The binder covered a largely hydrophobic patch of β-strands and neighbouring loops on a DOMON domain-containing protein from Nitrosomonas. It was a helical minibinder of 77 residues, with its second and third helices facing the target.

Target sequence: MKKLYLFVLLSLFSITSQAAGQFDGIYMISINGSVTNYVTLHENANTSQMIAAIIDPDPDTTWMALSGTRIGNTATFATIAGASAMDISLNIRADFNSNNPNPTATIISCVDGVNYSCRFPAGTTLNMIKIF

Starting binder: SIEELIEKLSKKKSDEQLDAIKGLVISLAKILKALRDSGRDDQFDMYYDMAESIAEDMFPDEDDQDAFMDAIEEEAQ

This is the structural model for those sequences.
């Protein structure tokens, strides 16, 4: 048996690894090597819809529900109004890479609320490290 | 309760994992309560399904899965 045939077959299974749920998990979020929070990702098995939850070990001020869609290796998320500790409006793009387990997130836009201001400007890139 | 969950898991999980689990319980509970209180039933169901999926992925022991979901439900009251 040639190892090349096995590798090609495994590559086909890698193509199917972009199915719903493959990026689900809990991620540690860091900027410049400092952890800022944790994020969970969950994809609906029947649609391209995807949800995220920003979580924190000290959650009094940092929790937010976001929803959006994934197409291929790219997902976009927007704050669900009224389902956040913070009244900011956040839009994020997550880029997943089948060759790298650590996706990146980019802040597309963030609009200050009445009570809270955005921590990071548009264009900020955050590192995501899967921990579960 | 979240305290009971964390005590139960303290011999099974690292401190970093326990911090993540505690934050996850509290944050998901707050999200679920906000969605229920605003009548967003479809989104509530998606986040509830997320919580169940997370429990199944994190905990091989069904008693731990149940304790996680119980903690979320209690916190969301």
């Amino acid at each position: 048996m040639k190892k090349l045939y096995l590798f090609v077959l495994l590559s086909l299974f890698s193509i199917t690894s972009q199915a719903a749920g493959q990026f689900d998990g809990i991620y540690m979020i860091s900027i410049n090597g400092s952890v800022t929070n944790y994020v969970t990702l969950h994809e609906n098995a029947n649609t391209s819809q995807m949800i995220a939850a920003i979580i924190d070990p000290d959650p009094d001020t940092t929790w937010m529900a976001l929803s959006g869609t994934r197409i291929g290796n790219t997902a976009t998320f927007a704050t669900i109004a009224g389902a956040s500790a913070m009244d900011i409006s956040l839009n994020i793009r997550a880029d997943f890479n089948s060759n790298n387990p650590n996706p990146t997130a980019t802040i597309i836009s963030c609009v200050d609320g009445v009570n809270y201001s955005c921590r990071f400007p548009a264009g900020t890139t955050l590192n995501m490290i899967k921990i579960f | 309760s979240i305290e009971e969950l964390i005590e139960k898991l303290s011999k099974k999980k690292s401190d970093e994992q326990l911090d993540a689990i505690k934050g996850l319980v509290i944050s998901l509970a707050k999200i679920l309560k906000a969605l229920r209180d605003s009548g967003r039933d479809d989104q509530f169901d998606m986040y509830y399904d997320m919580a169940e999926s997370i429990a199944e992925d994190m905990f091989p022991d069904e008693d731990d899965q149940d304790a996680f979901m119980d903690a979320i439900e209690e916190e969301a009251q």

All structures and binding verdicts here came from computation, not from experiment. In each round, one binder mutation was tested against the working design, the best sequence up to that point.

## Round 1: I31W

I31W enlarged a helix 2 isoleucine that rested on the target's A53, W63, M64 and A65. The variant scored far below the working design, and no reliable pose emerged. Tryptophan was probably too bulky for a spot so close to the sheet.

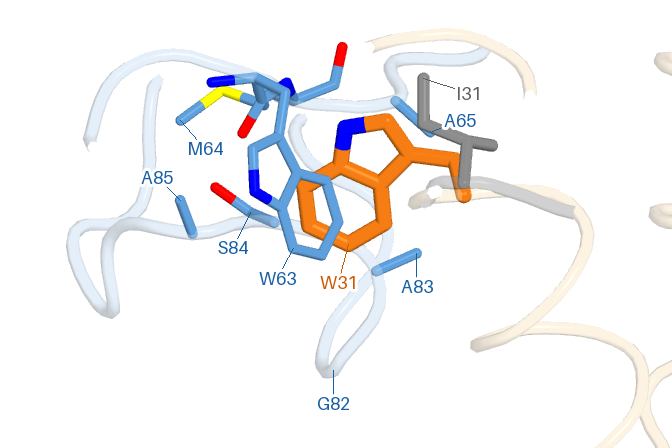
I31W laid onto the earlier pose near target W63, M64 and A65, with the old side chain gray, the new one orange and target residues blue. Throughout, dashed lines are the polar contacts of just the one model drawn; the text follows the consensus of the predictions, so the two can differ.

## Round 2: Q17F

The binder's Q17, in helix 2, lay against target F132, and Q17F offered that ring an aromatic partner. The result was a poorer predicted binder. Although two phenylalanines can pack well, the complex could not be modelled with confidence, leaving the cause unclear.

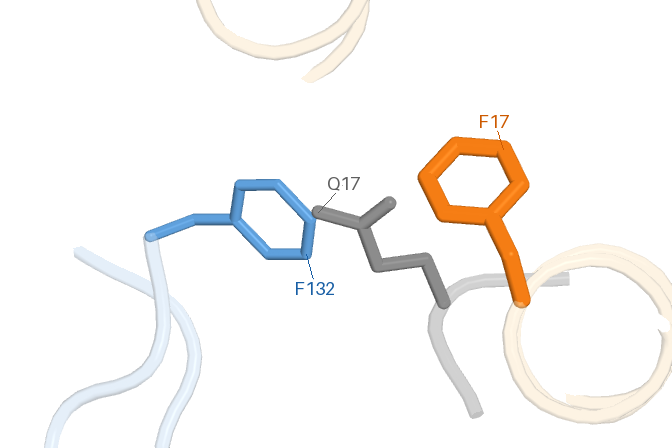
Q17F beside target F132.

## Round 3: Y47W

Y47W replaced a helix 3 tyrosine that packed against target I51, A65 and I80 and hydrogen-bonded to the backbone of A52 and L66. The mutation was predicted to be severely damaging, and the binder's placement became uncertain. Tryptophan is wider and lacks the hydroxyl, so it presumably could not reproduce those bonds.

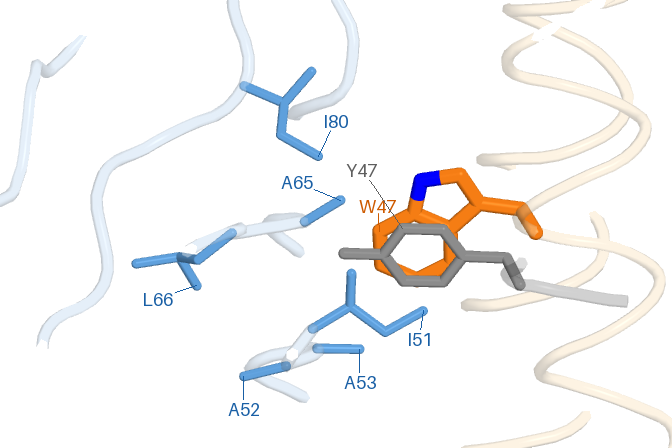
Y47W among target I51, A52, A65, L66 and I80.

## Round 4: D49M

D49M put methionine in place of a helix 3 aspartate that only grazed target H42. This variant was inferior by the score and had no dependable pose. So marginal a contact does little to explain the loss.

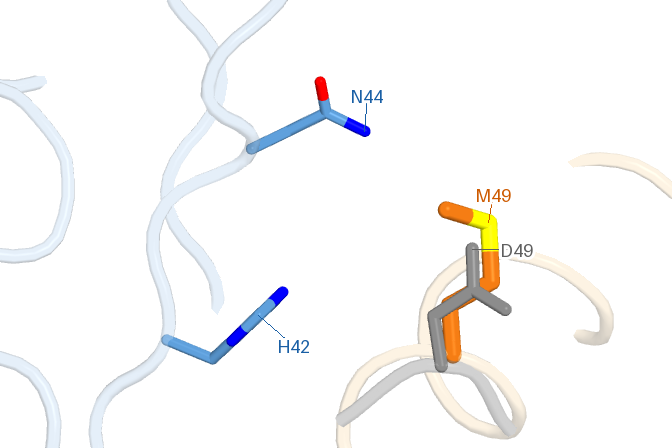
D49M near target H42 and N44.

## Round 5: S27G

S27G removed the side chain of a helix 2 serine that leaned on target I55. It scored far above the working design and took its place.

Glycine only brushed target I55 and W63, but its surroundings changed. The binder's L28 took over from L24 in packing on I55, and its Y47 added packing against target A52. Glycine usually destabilizes a helix, but here the extra room may have let the helix settle more snugly.

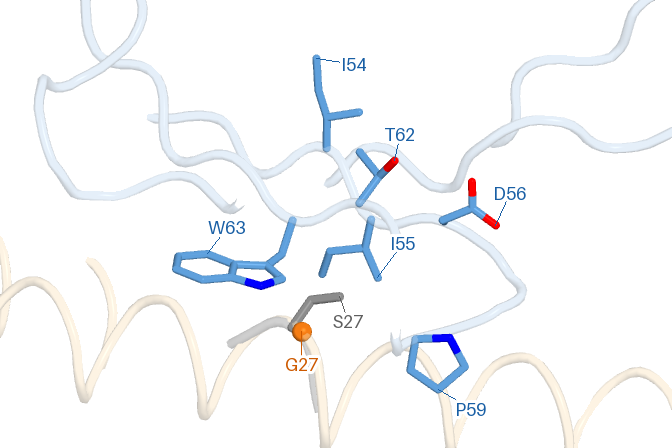
S27G near target I55, P59 and W63.

## Round 6: M50L

In helix 3, M50 lay across target T40, H42 and I51. Exchanging it for leucine, M50L, gave a much poorer predicted binder. Leucine touched the same three residues, so the contacts alone do not explain the drop. Methionine's flexible, unbranched chain may simply have followed the surface better.

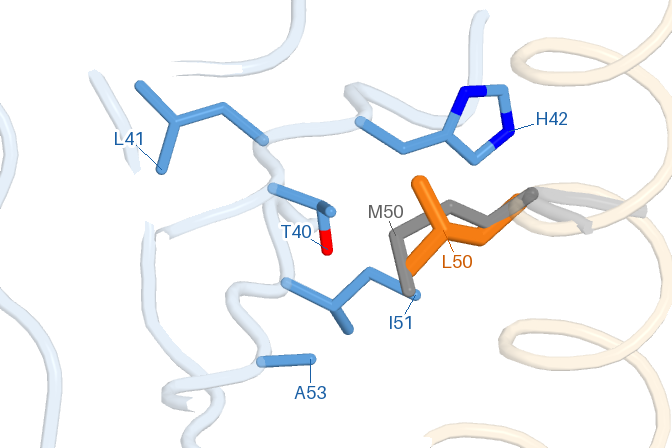
M50L against target T40, H42 and I51.

## Round 7: M58L

M58L made the same exchange farther along helix 3, where methionine met target I26 and F132. By the score it was greatly inferior. Both contacts survived, again leaving no obvious cause, though the shorter, branched leucine may have fitted less closely.

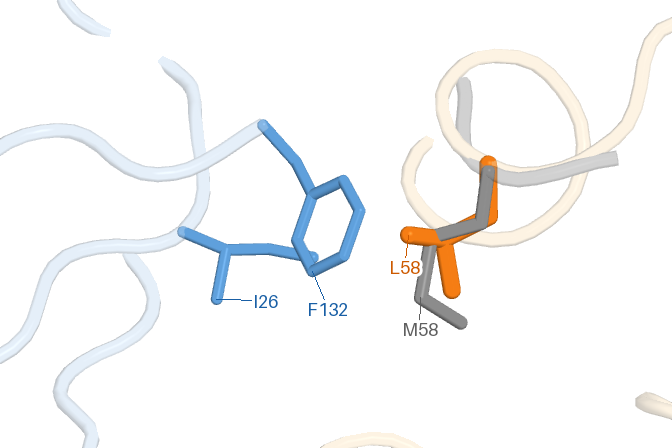
M58L with target I26 and F132.

## Round 8: L35W

The binder's L35, in helix 2, touched the target's loop residue A83, and L35W placed a large ring system there. The variant fell far below the working design in score, with no trustworthy pose. Crowding against the loop is a plausible reason.

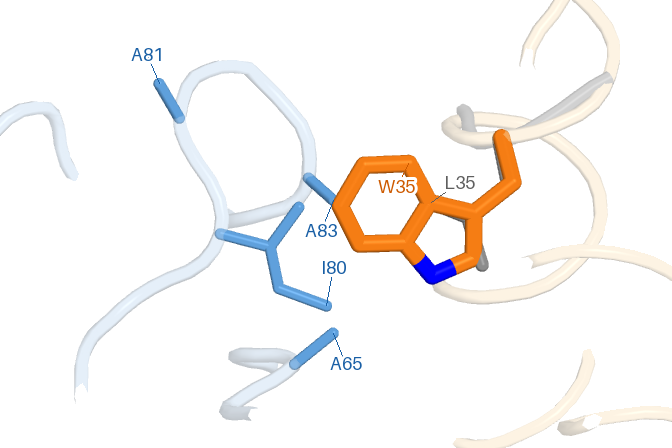
L35W laid onto the earlier pose near target I80, A81 and A83.

## Round 9: I31F

I31F tried phenylalanine in place of the isoleucine seated on target A53, W63, M64 and A65. It was predicted to be highly damaging, and the binder could not be placed reliably. As with tryptophan, hydrophobicity was not enough, which suggests too little room for a ring.

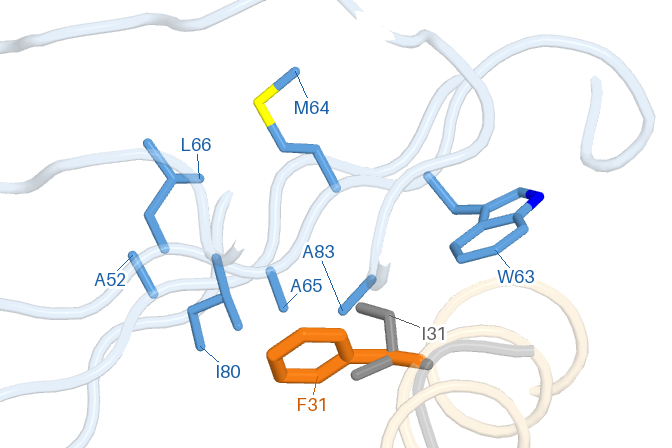
I31F laid onto the earlier pose near target W63, M64 and A65.

## Round 10: M50E

M50E brought a negative charge to the position where methionine covered target T40, H42 and I51. It scored far below the working design. Glutamate hydrogen-bonded to T40 and still touched H42 and I51, but that bond probably could not repay the cost of partly burying a charge. Taken with the leucine result, this suggested a need for both nonpolar character and methionine's shape.

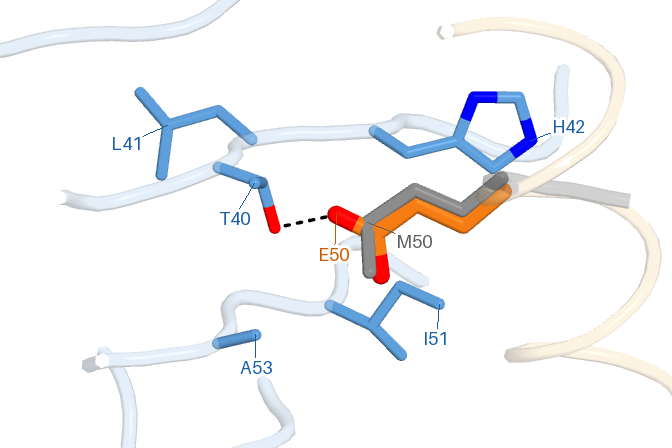
M50E against target T40, H42 and I51.

## Round 11: I26S

The binder's own I26, in helix 2, packed against P59 in a target loop. With I26S, the design became a poorer predicted binder. Serine kept no consistent contact with the target, so a useful hydrophobic contact had probably been lost.

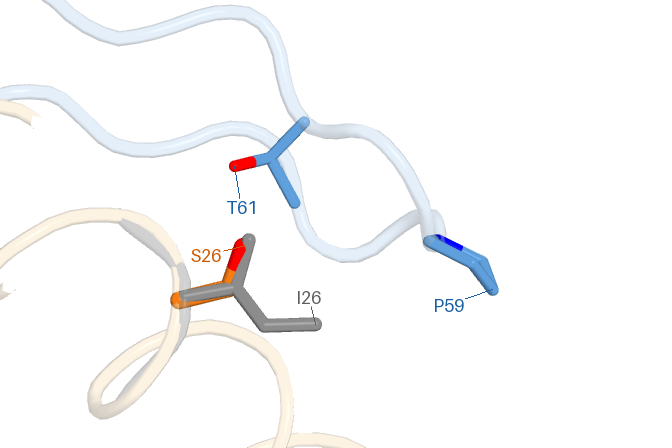
The binder's I26S near target P59 and T61.

## Round 12: Y47L

Y47L removed the tyrosine that now packed against target I51, A52, A65 and I80 while bonding to the backbone of A52 and L66. The variant was far inferior by the score and yielded no credible pose. Leucine lacks both the ring and the hydroxyl. Since tryptophan had also scored poorly, the site seemed to need tyrosine's particular combination of shape and hydrogen bonding.

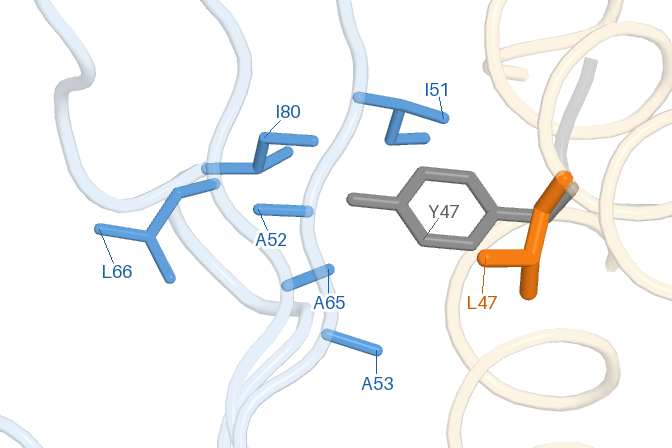
Y47L among target I51, A52, A65, L66 and I80.

## Round 13: I31E

I31E swapped the isoleucine on target A53, W63, M64 and A65 for a charged side chain. Predicted binding suffered greatly, and the pose was unresolved. A carboxylate would be hard to accommodate on this nonpolar surface. Together, the substitutions here pointed to a compact, hydrophobic side chain.

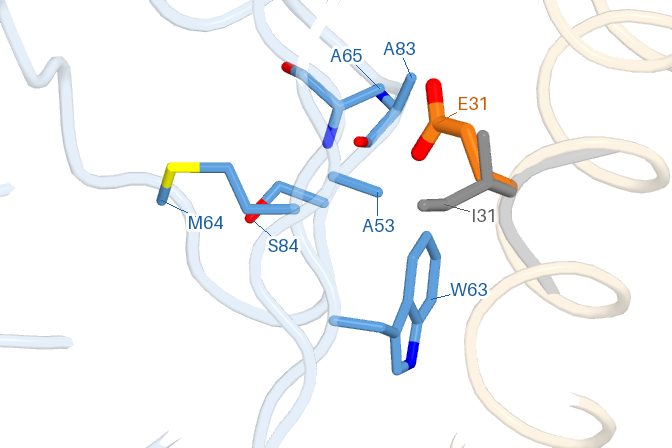
I31E laid onto the earlier pose near target A53, W63, M64 and A65.

## Round 14: Q43M

Q43M replaced a helix 3 glutamine that lay against target I80. The mutation was predicted to be advantageous and joined S27G in the working design. Methionine kept the I80 contact and also reached target S67. With a similar length but no polar amide, it was probably a better partner for isoleucine.

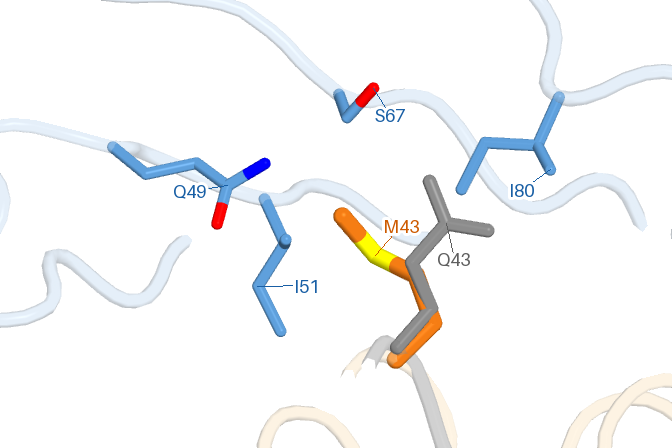
Q43M near target S67 and I80.

## Round 15: I54D

In helix 3, I54 packed on target I26 and T40, and I54D made it a short acidic residue. This was a better predicted binder, and it became the working design.

Aspartate stayed against target I26 and formed a hydrogen bond to T40. Elsewhere, the binder's Q17 and I21 gained packing on target F132, as did its L24 on T40. Binder A34 lost target A83, and binder M46 lost target N44. The gain may have come from the new bond, this reseating, or both.

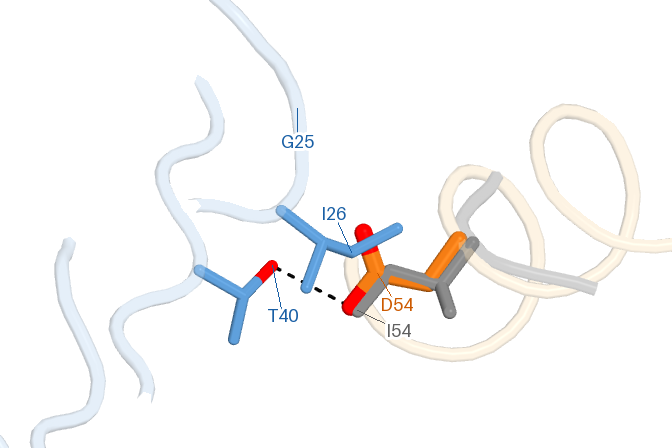
I54D beside target G25, I26 and T40.

## Round 16: D54E

D54E added one carbon to the aspartate that touched target I26 and bonded to T40. It scored below the working design, so aspartate stayed. Glutamate touched both residues but lacked the hydrogen bond, and the binder's M50 lost contact with target L41. Isoleucine had lacked that bond too, suggesting that a well-placed acceptor mattered more than charge alone.

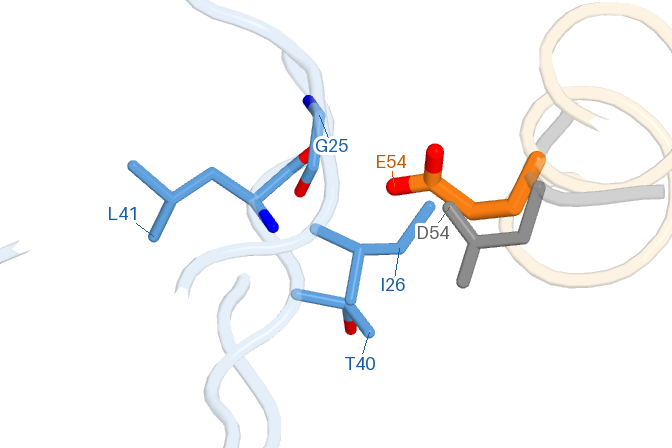
D54E beside target I26, T40 and L41.

## The final design

The best design overall carried S27G, Q43M and I54D. It scored far above the starting binder, and its interface was predicted with confidence.

Final binder: SIEELIEKLSKKKSDEQLDAIKGLVIGLAKILKALRDSGRDDMFDMYYDMAESDAEDMFPDEDDQDAFMDAIEEEAQ

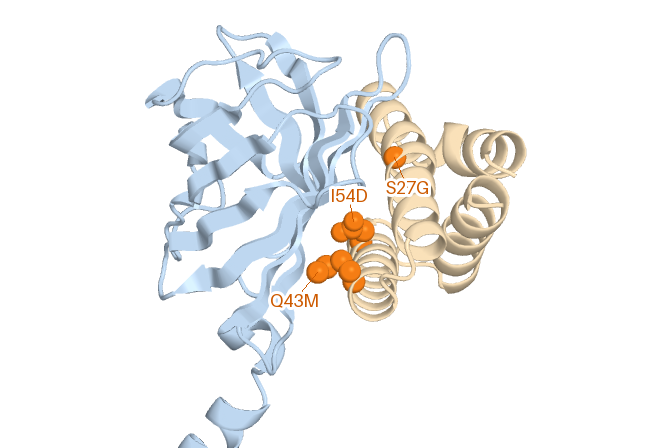
The final complex, with the target pale blue, the binder pale orange and the side chains that differ from the start shown as orange spheres.

## What this target wants

The predictions favor a closely fitted hydrophobic core with a few precise hydrogen bonds. At binder position 31, they favor compact isoleucine over target A53, W63 and A65. At 47, they favor tyrosine, packed among target I51, A65 and I80 and bonded to the backbone of A52 and L66. Methionine is preferred at 50, over target T40, H42 and I51, and at 58, against target I26 and F132.

Around this core, the models favor glycine at binder position 27, methionine at 43 beside target I80, and aspartate at 54, where it can bond to target T40. They also support keeping the binder's I26 against the nearby target loop and its L35 against target A83.

The changes to avoid, by these predictions, are aromatic rings at 17 and 31, tryptophan at 35, tryptophan or leucine at 47, leucine at 50 or 58, and glutamate at 31, 50 or 54. Serine at 26 and methionine at 49 were also disfavored. On this surface, fit appeared to count for more than added bulk or hydrophobicity.